Engineer: The target is RNA polymerase sigma-70 factor from Chitinophagaceae: MLDVQDDIIVAFRQGDRAAFNTIYLQLRKPIITFCKYMVPLDDAEDITSDVFVRLWKFREQWNTINDVKAFLYVSARNGCLNFLKQQKTRSDKQKEIAGFLERQQEMILQSQIESELISLIKTEVDNLPDTCRTVFTLSYFEGYENAEIAERLSISDKTVRNLKSIALKTIKKNLESKGLQLSGILMLVQMIKRLP

The starting nanobody, numbered sequentially along its chain, is: EVQLVESGGGLVQTGDSLRLSCAASGSTFDIFMMAWFRQAPGKQRELVARVFLLGSTDYADFAKVRFTISRDTAKQTVYLQMSSLRPEDTAVYYCAVLDEYSEYWGQGTQVTVSS

A model of the two together, with the target as the first chain:
């Protein structure tokens, strides 16, 4: 899939349907994937379609691809939040996600949110003892399984689990004093990292 | 509904500076773009400058050197600093705001530059 360039935004702003189709084809699936972590697939597709309709409606206003991405992700987040608010029965995971999104209303923007979220977590990770920091980084930022971490560091699986628990408790305590829930932040950062 | 309050217009002389401001209130949605447009008598409304949520800016060619747009997100206010004003800058200046569902327009503020 070709990367969207800022010169295509100029054509899109002028109403070029081929330019819109290029933007749509490149960004539709990432937006649906973002929504699927929060709402069912059929609703994720509906929310995504509505957001792209509004992107087209306001086509004359866009300057850069990053401004387009910010609109798409923030609007999709808000659509997912509205869906979750309308549900009479929600799973514990859906309740956690809805609560996180409500508290983080200004932190879900493309480049700035990624930098601020990563910086916030990185500050707390950097303050961990060395072994805790290494295990946390391998698990949550680099995606290694516990057995892989245990083998790499020549420690037991139990020790890996204990160090992760200590690291999570420490980070959670510090972030809760700032009104933030660690699990929601880590989930959102992982979803952002999977985006193109 | 978003309400836009423009201020800072007036009568000035060639070479003067002027600062326009526009405060947005009442939005329940994120504001993605704030902008200044202008309309001189008998002419179409034209973009002067706009600023987006992440801070990127876009200026018309006539404004690139002499005008600066800025945004105070905490106050939901956009500013246009105009320098080295010329008689051709005489126009009604309009604030525009885009939230995720709608465009909103201010009533306009008159800027008149005498020679």
């Amino acid at each position: 899939m070709l990367d969207v360039q800022d010169d295509i935004i100029v054509a899109f702003r002028q109403g070029d349907r081929a330019a819109f189709n290029t933007i749509y084809l490149q960004l539709r699936k990432p937006i649906i994937t973002f929504c699927k972590y929060m709402v069912p697939l059929d609703d994720a597709e509906d929310i995504t379609s509505d957001v792209f309709v509004r992107l087209w409606k306001f086509r004359e206003q866009w300057n850069t691809i990053n401004d387009v991405k910010a609109f798409l992700y923030v609007s999709a987040r808000n659509g997912c939040l509205n869906f979750l608010k309308q549900q009479k029965t929600r799973s514990d995971k859906q309740k956690e996600i809805a609560g996180f999104l409500e508290r983080q209303q200004e932190m879900i923007l493309q480049s700035q949110i990624e930098s601020e979220l990563i910086s916030l977590i990185k500050t707390e990770v950097d303050n961990l003892p060395d072994t805790c920091r290494t295990v946390f980084t391998l698990s949550y930022f680099e995606g290694y399984e516990n057995a892989e971490i245990a083998e790499r560091l020549s420690i037991s699986d139990k020790t890996v689990r204990n160090l992760k628990s200590i690291a999570l408790k420490t980070i959670k305590k510090n972030l809760e004093s700032k009104g933030l829930q660690l699990s929601g932040i880590l989930m959102l950062v992982q979803m952002i990292k999977r985006l193109p | 509904e978003v309400q836009l309050v423009e201020s800072g217009g007036g009568l000035v002389q060639t070479g003067d500076s002027l600062r326009l401001s526009c405060a947005a209130s009442g939005s329940t949605f994120d504001i993605f773009m704030m902008a200044w447009f202008r309309q001189a008598p008998g002419k179409q409304r034209e973009l002067v400058a706009r600023v987006f949520l992440l801070g990127s800016t876009d200026y018309a060619d006539f404004a690139k050197v002499r005008f600066t747009i800025s945004r105070d997100t905490a106050k939901q206010t956009v500013y246009l600093q105009m320098s080295s004003l010329r008689p051709e800058d005489t126009a009604v200046y309009y604030c525009a705001v885009l939230d995720e569902y709608s465009e909103y327009w201010g009533q306009g503020t008159q800027v008149t530059v005498s020679s």

Analyst: All structures and outcomes here are computed predictions, plausible but unconfirmed by measurement.

Engineer: The binder's F52, in CDR2, rests against the target's Q61, W62, N63 and D67. True or false: the F52A variant is predicted to bind less tightly than the starting template.

Analyst: True. Alanine removes the aromatic ring, but the variant has no reliable placement on the target, so there are no contacts to explain the decline.

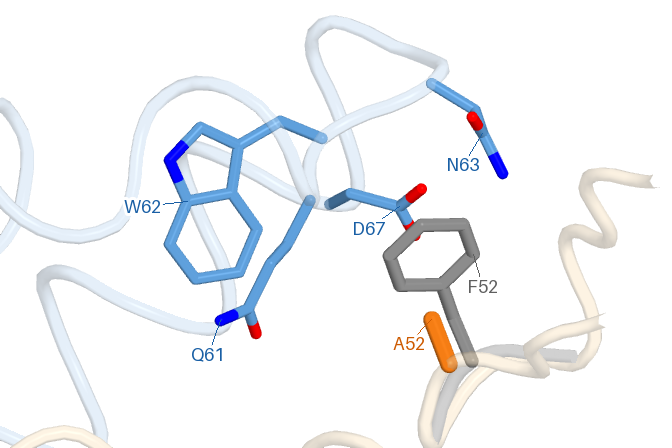
F52A beside the target's Q61, W62, N63 and D67, with the old side chain gray, the new one orange and target residues blue. These views use one predicted model apiece and draw its polar contacts as dashes; the text follows the consensus of the predictions, so the two can differ.

Engineer: In CDR3, the binder's E103 hydrogen-bonds to the target's Q61. What is the predicted consequence of E103D for binding?

Analyst: Decline. The binding arrangement becomes uncertain. Aspartate holds the same charge closer to the backbone, which may be awkward here.

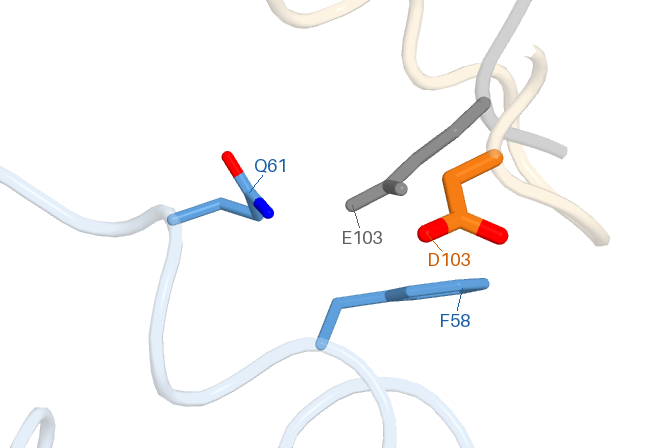
E103D with the target's F58 and Q61.

Engineer: What's the predicted binding outcome of F52I, replacing the ring that meets the target's Q61, W62, N63 and D67?

Analyst: A reduction, with no dependable pose. Keeping a hydrophobic side chain is apparently not enough, though the cause is unresolved.

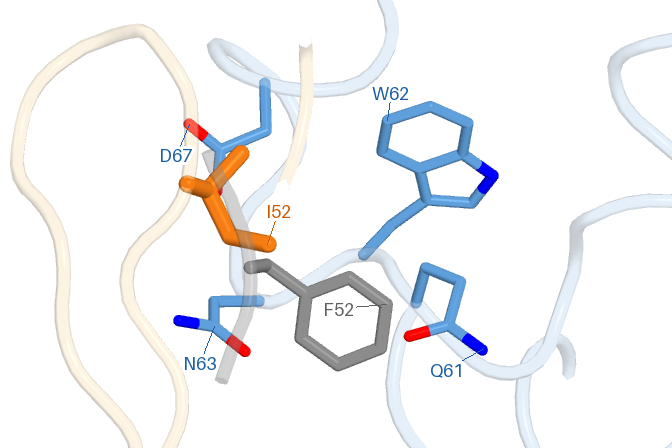
F52I with the target's Q61, W62, N63 and D67.

Engineer: The binder's L98, in CDR3, nestles against the target's F58, Q61 and W62. Would L98A be expected to bind better or worse than the template?

Analyst: Worse, and its position on the target is unclear. Alanine is probably too short to fill the space against those two aromatic rings.

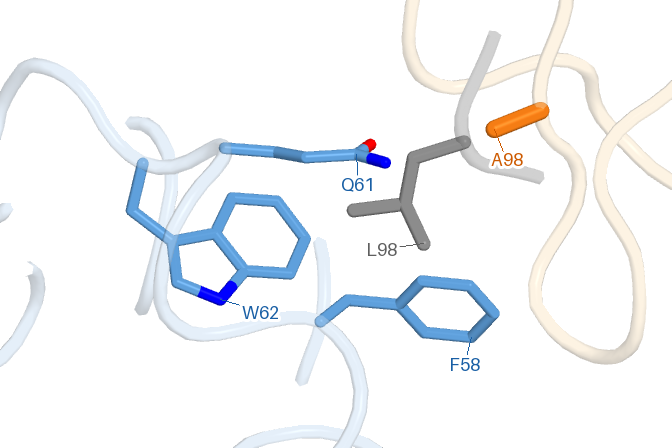
L98A with the target's F58, Q61 and W62.

Engineer: The binder's F32, in CDR1, lies against the target's F71 and V74, and its D58, in CDR2, against the target's N63. Identify the predicted impact of F32L with D58H.

Analyst: Predicted binding strength decreases, and no convincing pose emerges. Leucine may cover the hydrophobic patch less well, or swapping the acid for histidine may hurt. The pair cannot be separated.

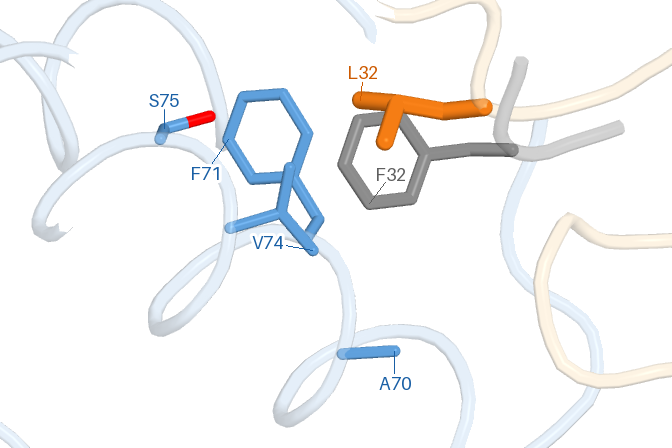
F32L with the target's A70, F71, V74 and S75.

Engineer: The binder's E100, in CDR3, touches and hydrogen-bonds to the target's N78, while its backbone bonds to the target's R54. True or false: E100A weakens predicted binding.

Analyst: True. The pose is uncertain, but alanine has neither glutamate's reach nor its hydrogen-bonding group, a likely cost beside these polar residues.

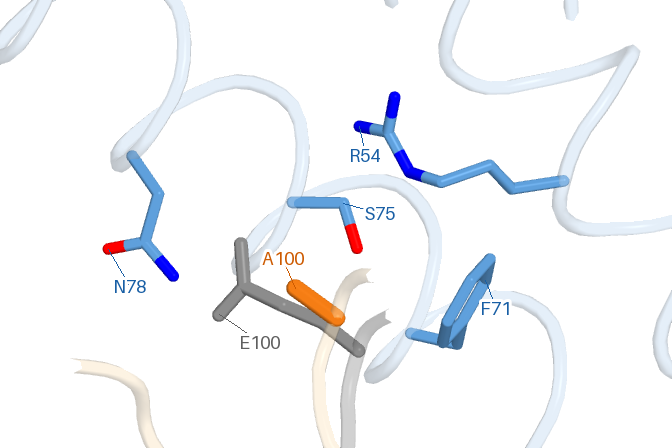
E100A with the target's R54, F71, S75 and N78.

Engineer: L98I changes the leucine that sits against the target's F58, Q61 and W62. A verdict on the predicted effect on binding?

Analyst: Decline, without a trustworthy pose. Isoleucine is the same size but branches nearer the backbone. Together with the alanine result, this suggests the site needs leucine's shape as well as its bulk.

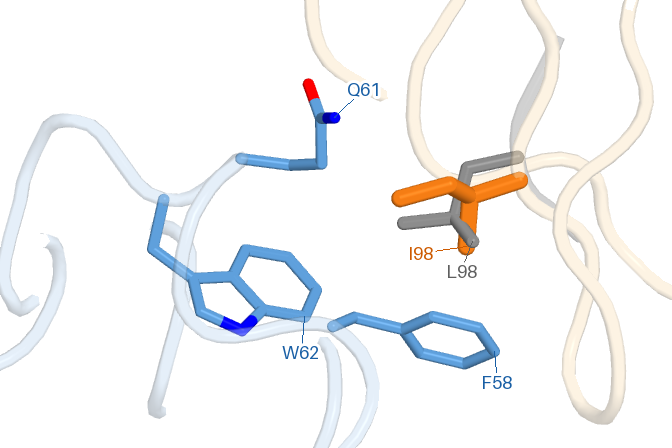
L98I with the target's F58, Q61 and W62.

Engineer: The binder's L54, in CDR2, leans on the target's A70. What's the predicted outcome of L54T?

Analyst: An improvement, so this variant becomes the template. Threonine sits against the target's D67 and hydrogen-bonds to it. A hydroxyl paired with that carboxylate is probably worth more than leucine's contact with a small alanine.

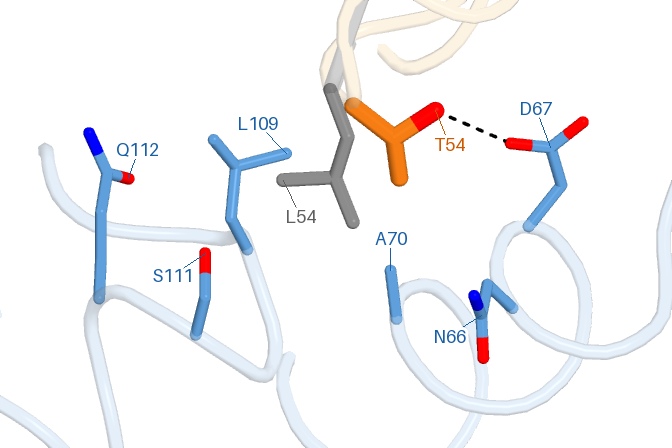
L54T with nearby target residues including N66, D67 and A70.

Engineer: F52G removes the whole side chain facing the target's Q61, W62, N63 and D67. Better or worse than the template, as modelled?

Analyst: Far better, and it is carried forward. Glycine only grazes the target's N63 and D67, but other binder residues engage: M33 gains contact with the target's W62 and D67, and the S56 backbone bonds to the target's N63. The binder's R50 is no longer near the like charge of the target's R13. Two hydrogen bonds are lost, from the binder's D30 to the target's N78 and from R50 to the target's Q61.

Glycine's small size and backbone freedom may let the loop settle in a way alanine and isoleucine cannot. Those were tried before L54T, however, so the comparison is imperfect.

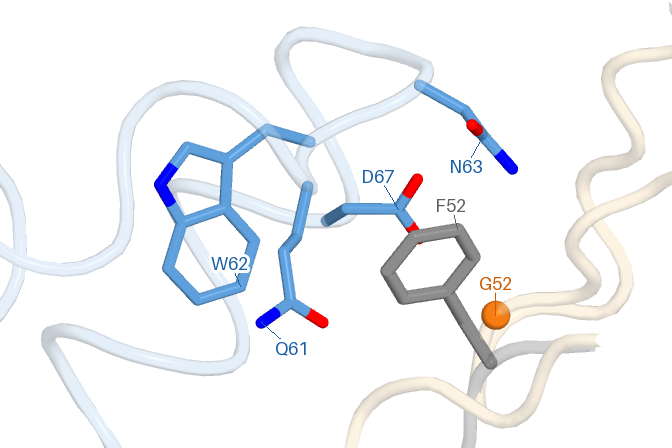
F52G with the target's Q61, W62, N63 and D67.

Engineer: Identify the predicted impact of F32R, at the binder's ring that covers the target's F71 and V74.

Analyst: Predicted binding strength drops sharply, and the pose is no longer credible. Burying a charge against that hydrophobic patch is likely to be costly.

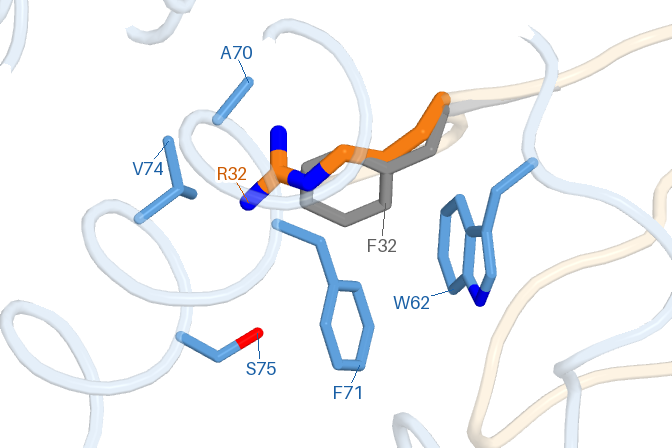
F32R, laid onto the earlier design's pose, with target residues including F71 and V74.

Engineer: The binder's T57, in CDR2, just brushes the target's N63, and its D99, in CDR3, has no consistent target contact. True or false: T57V with D99T is predicted to bind less tightly.

Analyst: False; it is predicted to bind more tightly and becomes the template. Valine still brushes the target's N63, and threonine lightly meets the target's F58. The binder's D30 regains its hydrogen bond to the target's N78, and its E100 now lies against the target's R54. The benefit may be indirect, through loop positioning, and neither mutation can be credited alone.

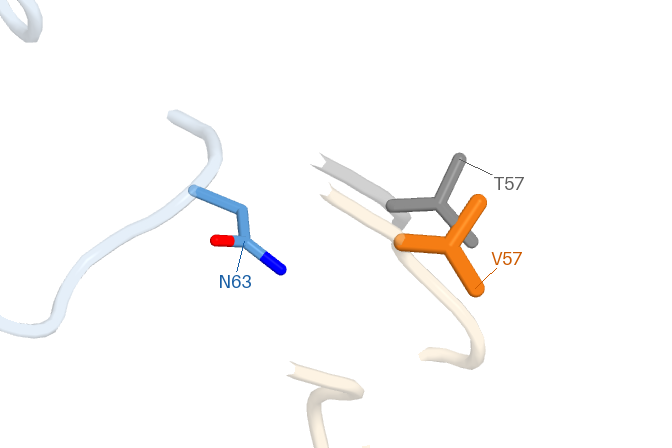
T57V with the target's N63.

Engineer: The binder's L53, in CDR2, now only skims the target's D67, I108 and L109. What predicted change does L53M bring?

Analyst: None. Methionine skims the target's D67 and A70 instead, and such marginal contacts probably count for little either way. The template keeps leucine.

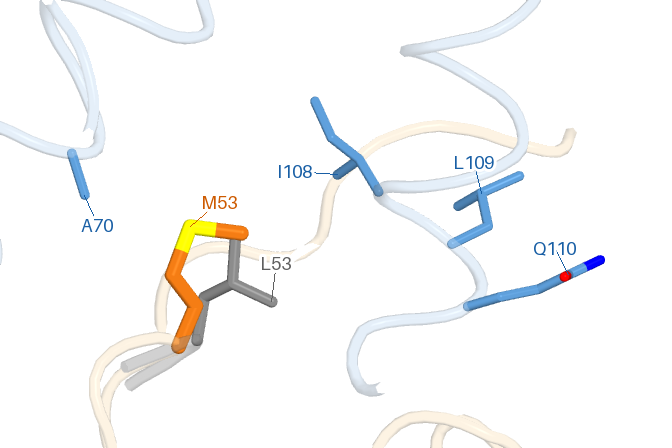
L53M with the target's A70, I108, L109 and Q110.

Engineer: The binder's T54 touches the target's N66 and D67, hydrogen-bonding to the latter. Its E100 has a salt bridge and backbone bond to the target's R54, contact with S75 and a hydrogen bond to N78. What's the predicted outcome of T54S with E100L?

Analyst: A large reduction, with no settled pose. Leucine cannot form a salt bridge or side-chain hydrogen bond, which fits the E100A result. Serine keeps a hydroxyl but loses threonine's methyl group, and may share the blame.

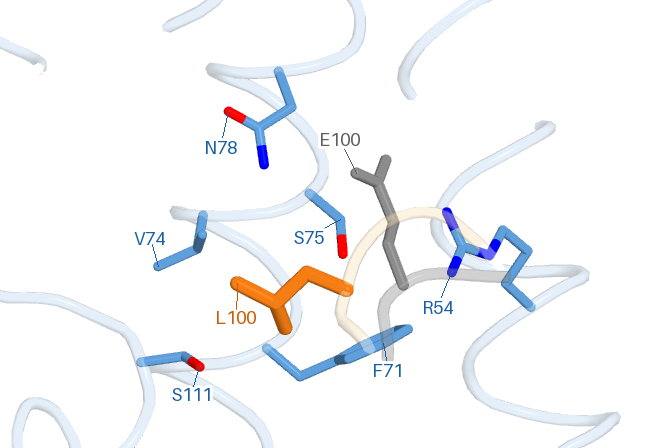
E100L with target residues including R54, S75 and N78.

Engineer: F32W enlarges the ring on the target's F71 and V74, while E100D shortens the acid that meets the target's R54, S75 and N78. Is the pair predicted to bind better or worse?

Analyst: Much worse. Tryptophan keeps both contacts and adds the target's A70. Aspartate keeps the hydrogen bonds to the target's R54 and N78, but loses the salt bridge and the packing against R54 and S75. The binder's E103 gains contact with the target's F58, while its D30, M33 and T54 lose the target's V74, D67 and N66, respectively. The acid may be too short, the ring may push its neighbors away, or both.

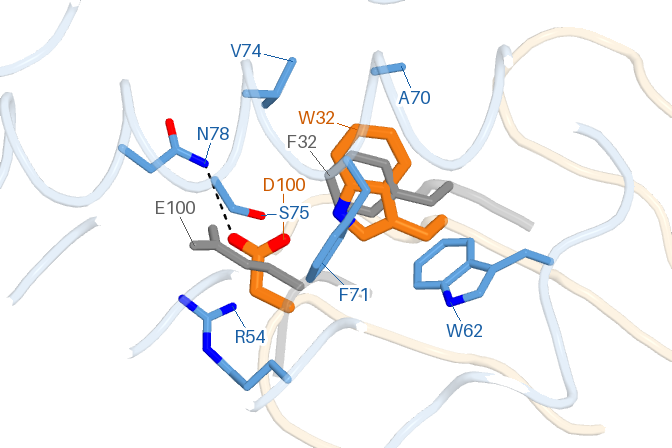
F32W and E100D with target residues including R54, F71, V74 and N78.

Engineer: Identify the predicted impact of E103V, replacing the glutamate that hydrogen-bonds to the target's Q61.

Analyst: Predicted binding strength is essentially unaffected, and the template stays. Valine trades that bond for contact with the target's F58. The binder's R50 gains hydrogen bonds to the target's N63 and Q61 backbone, but approaches the positive R13. These changes may cancel. The glutamate's bond seems dispensable, so losing it would not by itself explain E103D.

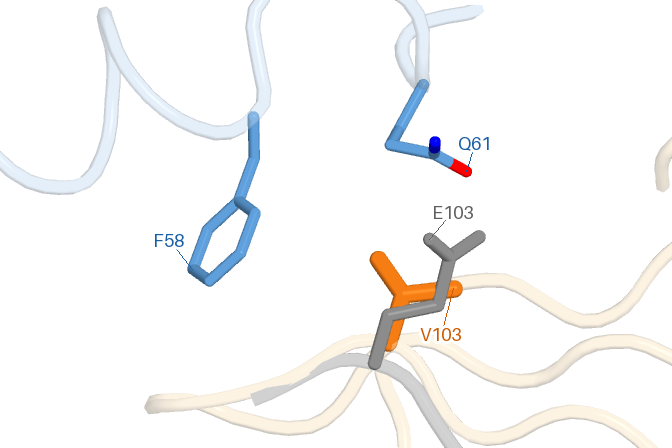
E103V with the target's F58 and Q61.

Engineer: The binder's S56, in CDR2, tucks against the target's N63 and hydrogen-bonds to both N63 and D67. True or false: S56K lowers predicted affinity.

Analyst: True, by a wide margin. Lysine loses both bonds and rests on the target's T64. The binder's M33 loses the target's W62 and D67. The binder's R50 gives up its backbone bond to the target's N63 and nears R13. New bonds from the binder's R50 to the target's E60 backbone, and from its T54 backbone to the target's D67, apparently fail to compensate. Lysine is probably too long for this spot, although its charge complements D67.

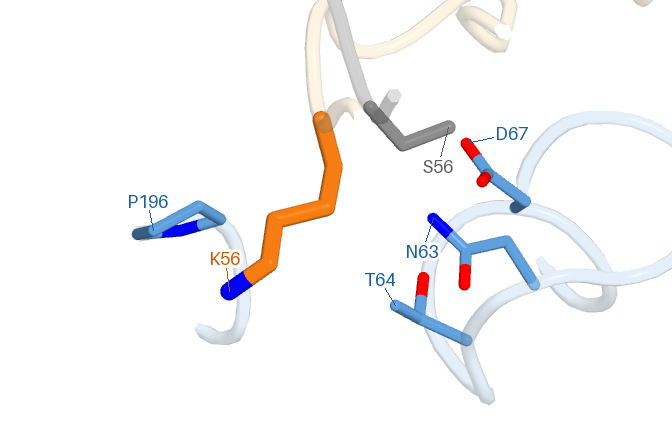
S56K with target residues including N63, T64 and D67.

Engineer: S56D puts an acid in place of that same serine, the partner of the target's N63 and D67. A verdict on the predicted consequence?

Analyst: Decline, and a steep one. Aspartate touches and hydrogen-bonds to the target's T64, and its backbone bonds to N63, but its charge sits close to the negative D67. The binder's R50 and T54 rearrange as with lysine, and its M33 again loses the target's D67. Since both charges fare badly, the site likely favors a small, neutral hydrogen-bond donor.

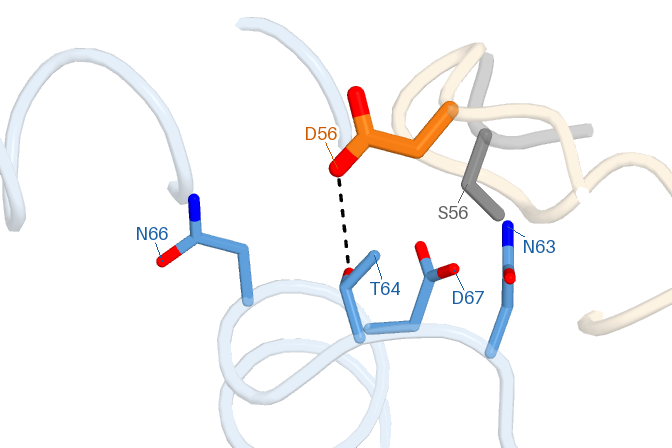
S56D with the target's N63, T64, N66 and D67.

Engineer: In CDR3, the binder's T99 lightly touches the target's F58, and its Y101 lies against the target's R54. What's the predicted outcome of T99V with Y101F?

Analyst: A reduction. Each mutation removes a hydroxyl, yet both residues keep their target contacts, so the contacts don't explain the result or show which is responsible.

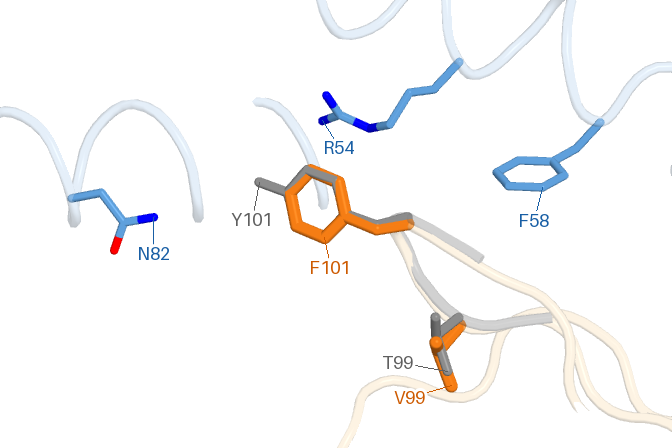
T99V and Y101F with the target's R54, F58 and N82.

Engineer: Which design is best overall?

Analyst: The template carrying F52G, L54T, T57V and D99T. It is predicted to bind far better than the start, with a confidently modelled interface. Its sequence is: EVQLVESGGGLVQTGDSLRLSCAASGSTFDIFMMAWFRQAPGKQRELVARVGLTGSVDYADFAKVRFTISRDTAKQTVYLQMSSLRPEDTAVYYCAVLTEYSEYWGQGTQVTVSS

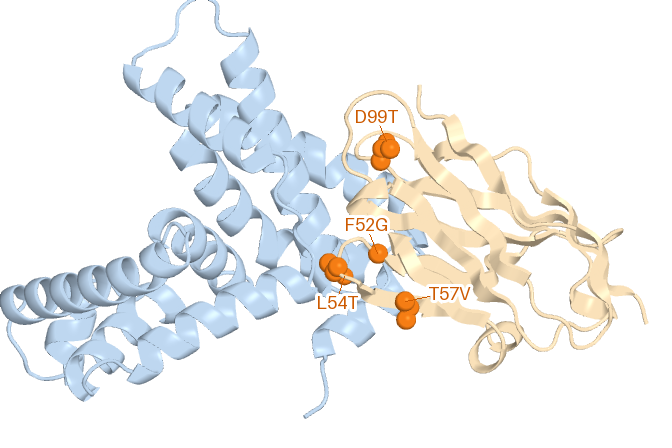
The final complex, with the target pale blue, the binder pale orange and side chains that differ from the start as orange spheres.

Engineer: What does this target want from a binder?

Analyst: The predictions favor hydrophobic contact at two patches: the binder's F32 on the target's F71 and V74, and its L98 on the target's F58, Q61 and W62. Around the target's N63 and D67, they favor a compact CDR2, with glycine at 52, hydroxyls from T54 and S56, and the binder's M33 packed alongside. At binder position 100, they favor an acid long enough to pair with the target's R54 while hydrogen-bonding to N78.

Binder positions 53 and 103 allow some variation, though aspartate at 103 fares poorly. The predictions argue against arginine at 32, either charge at 56, a smaller or differently branched side chain at 98, and a nonpolar one at 100.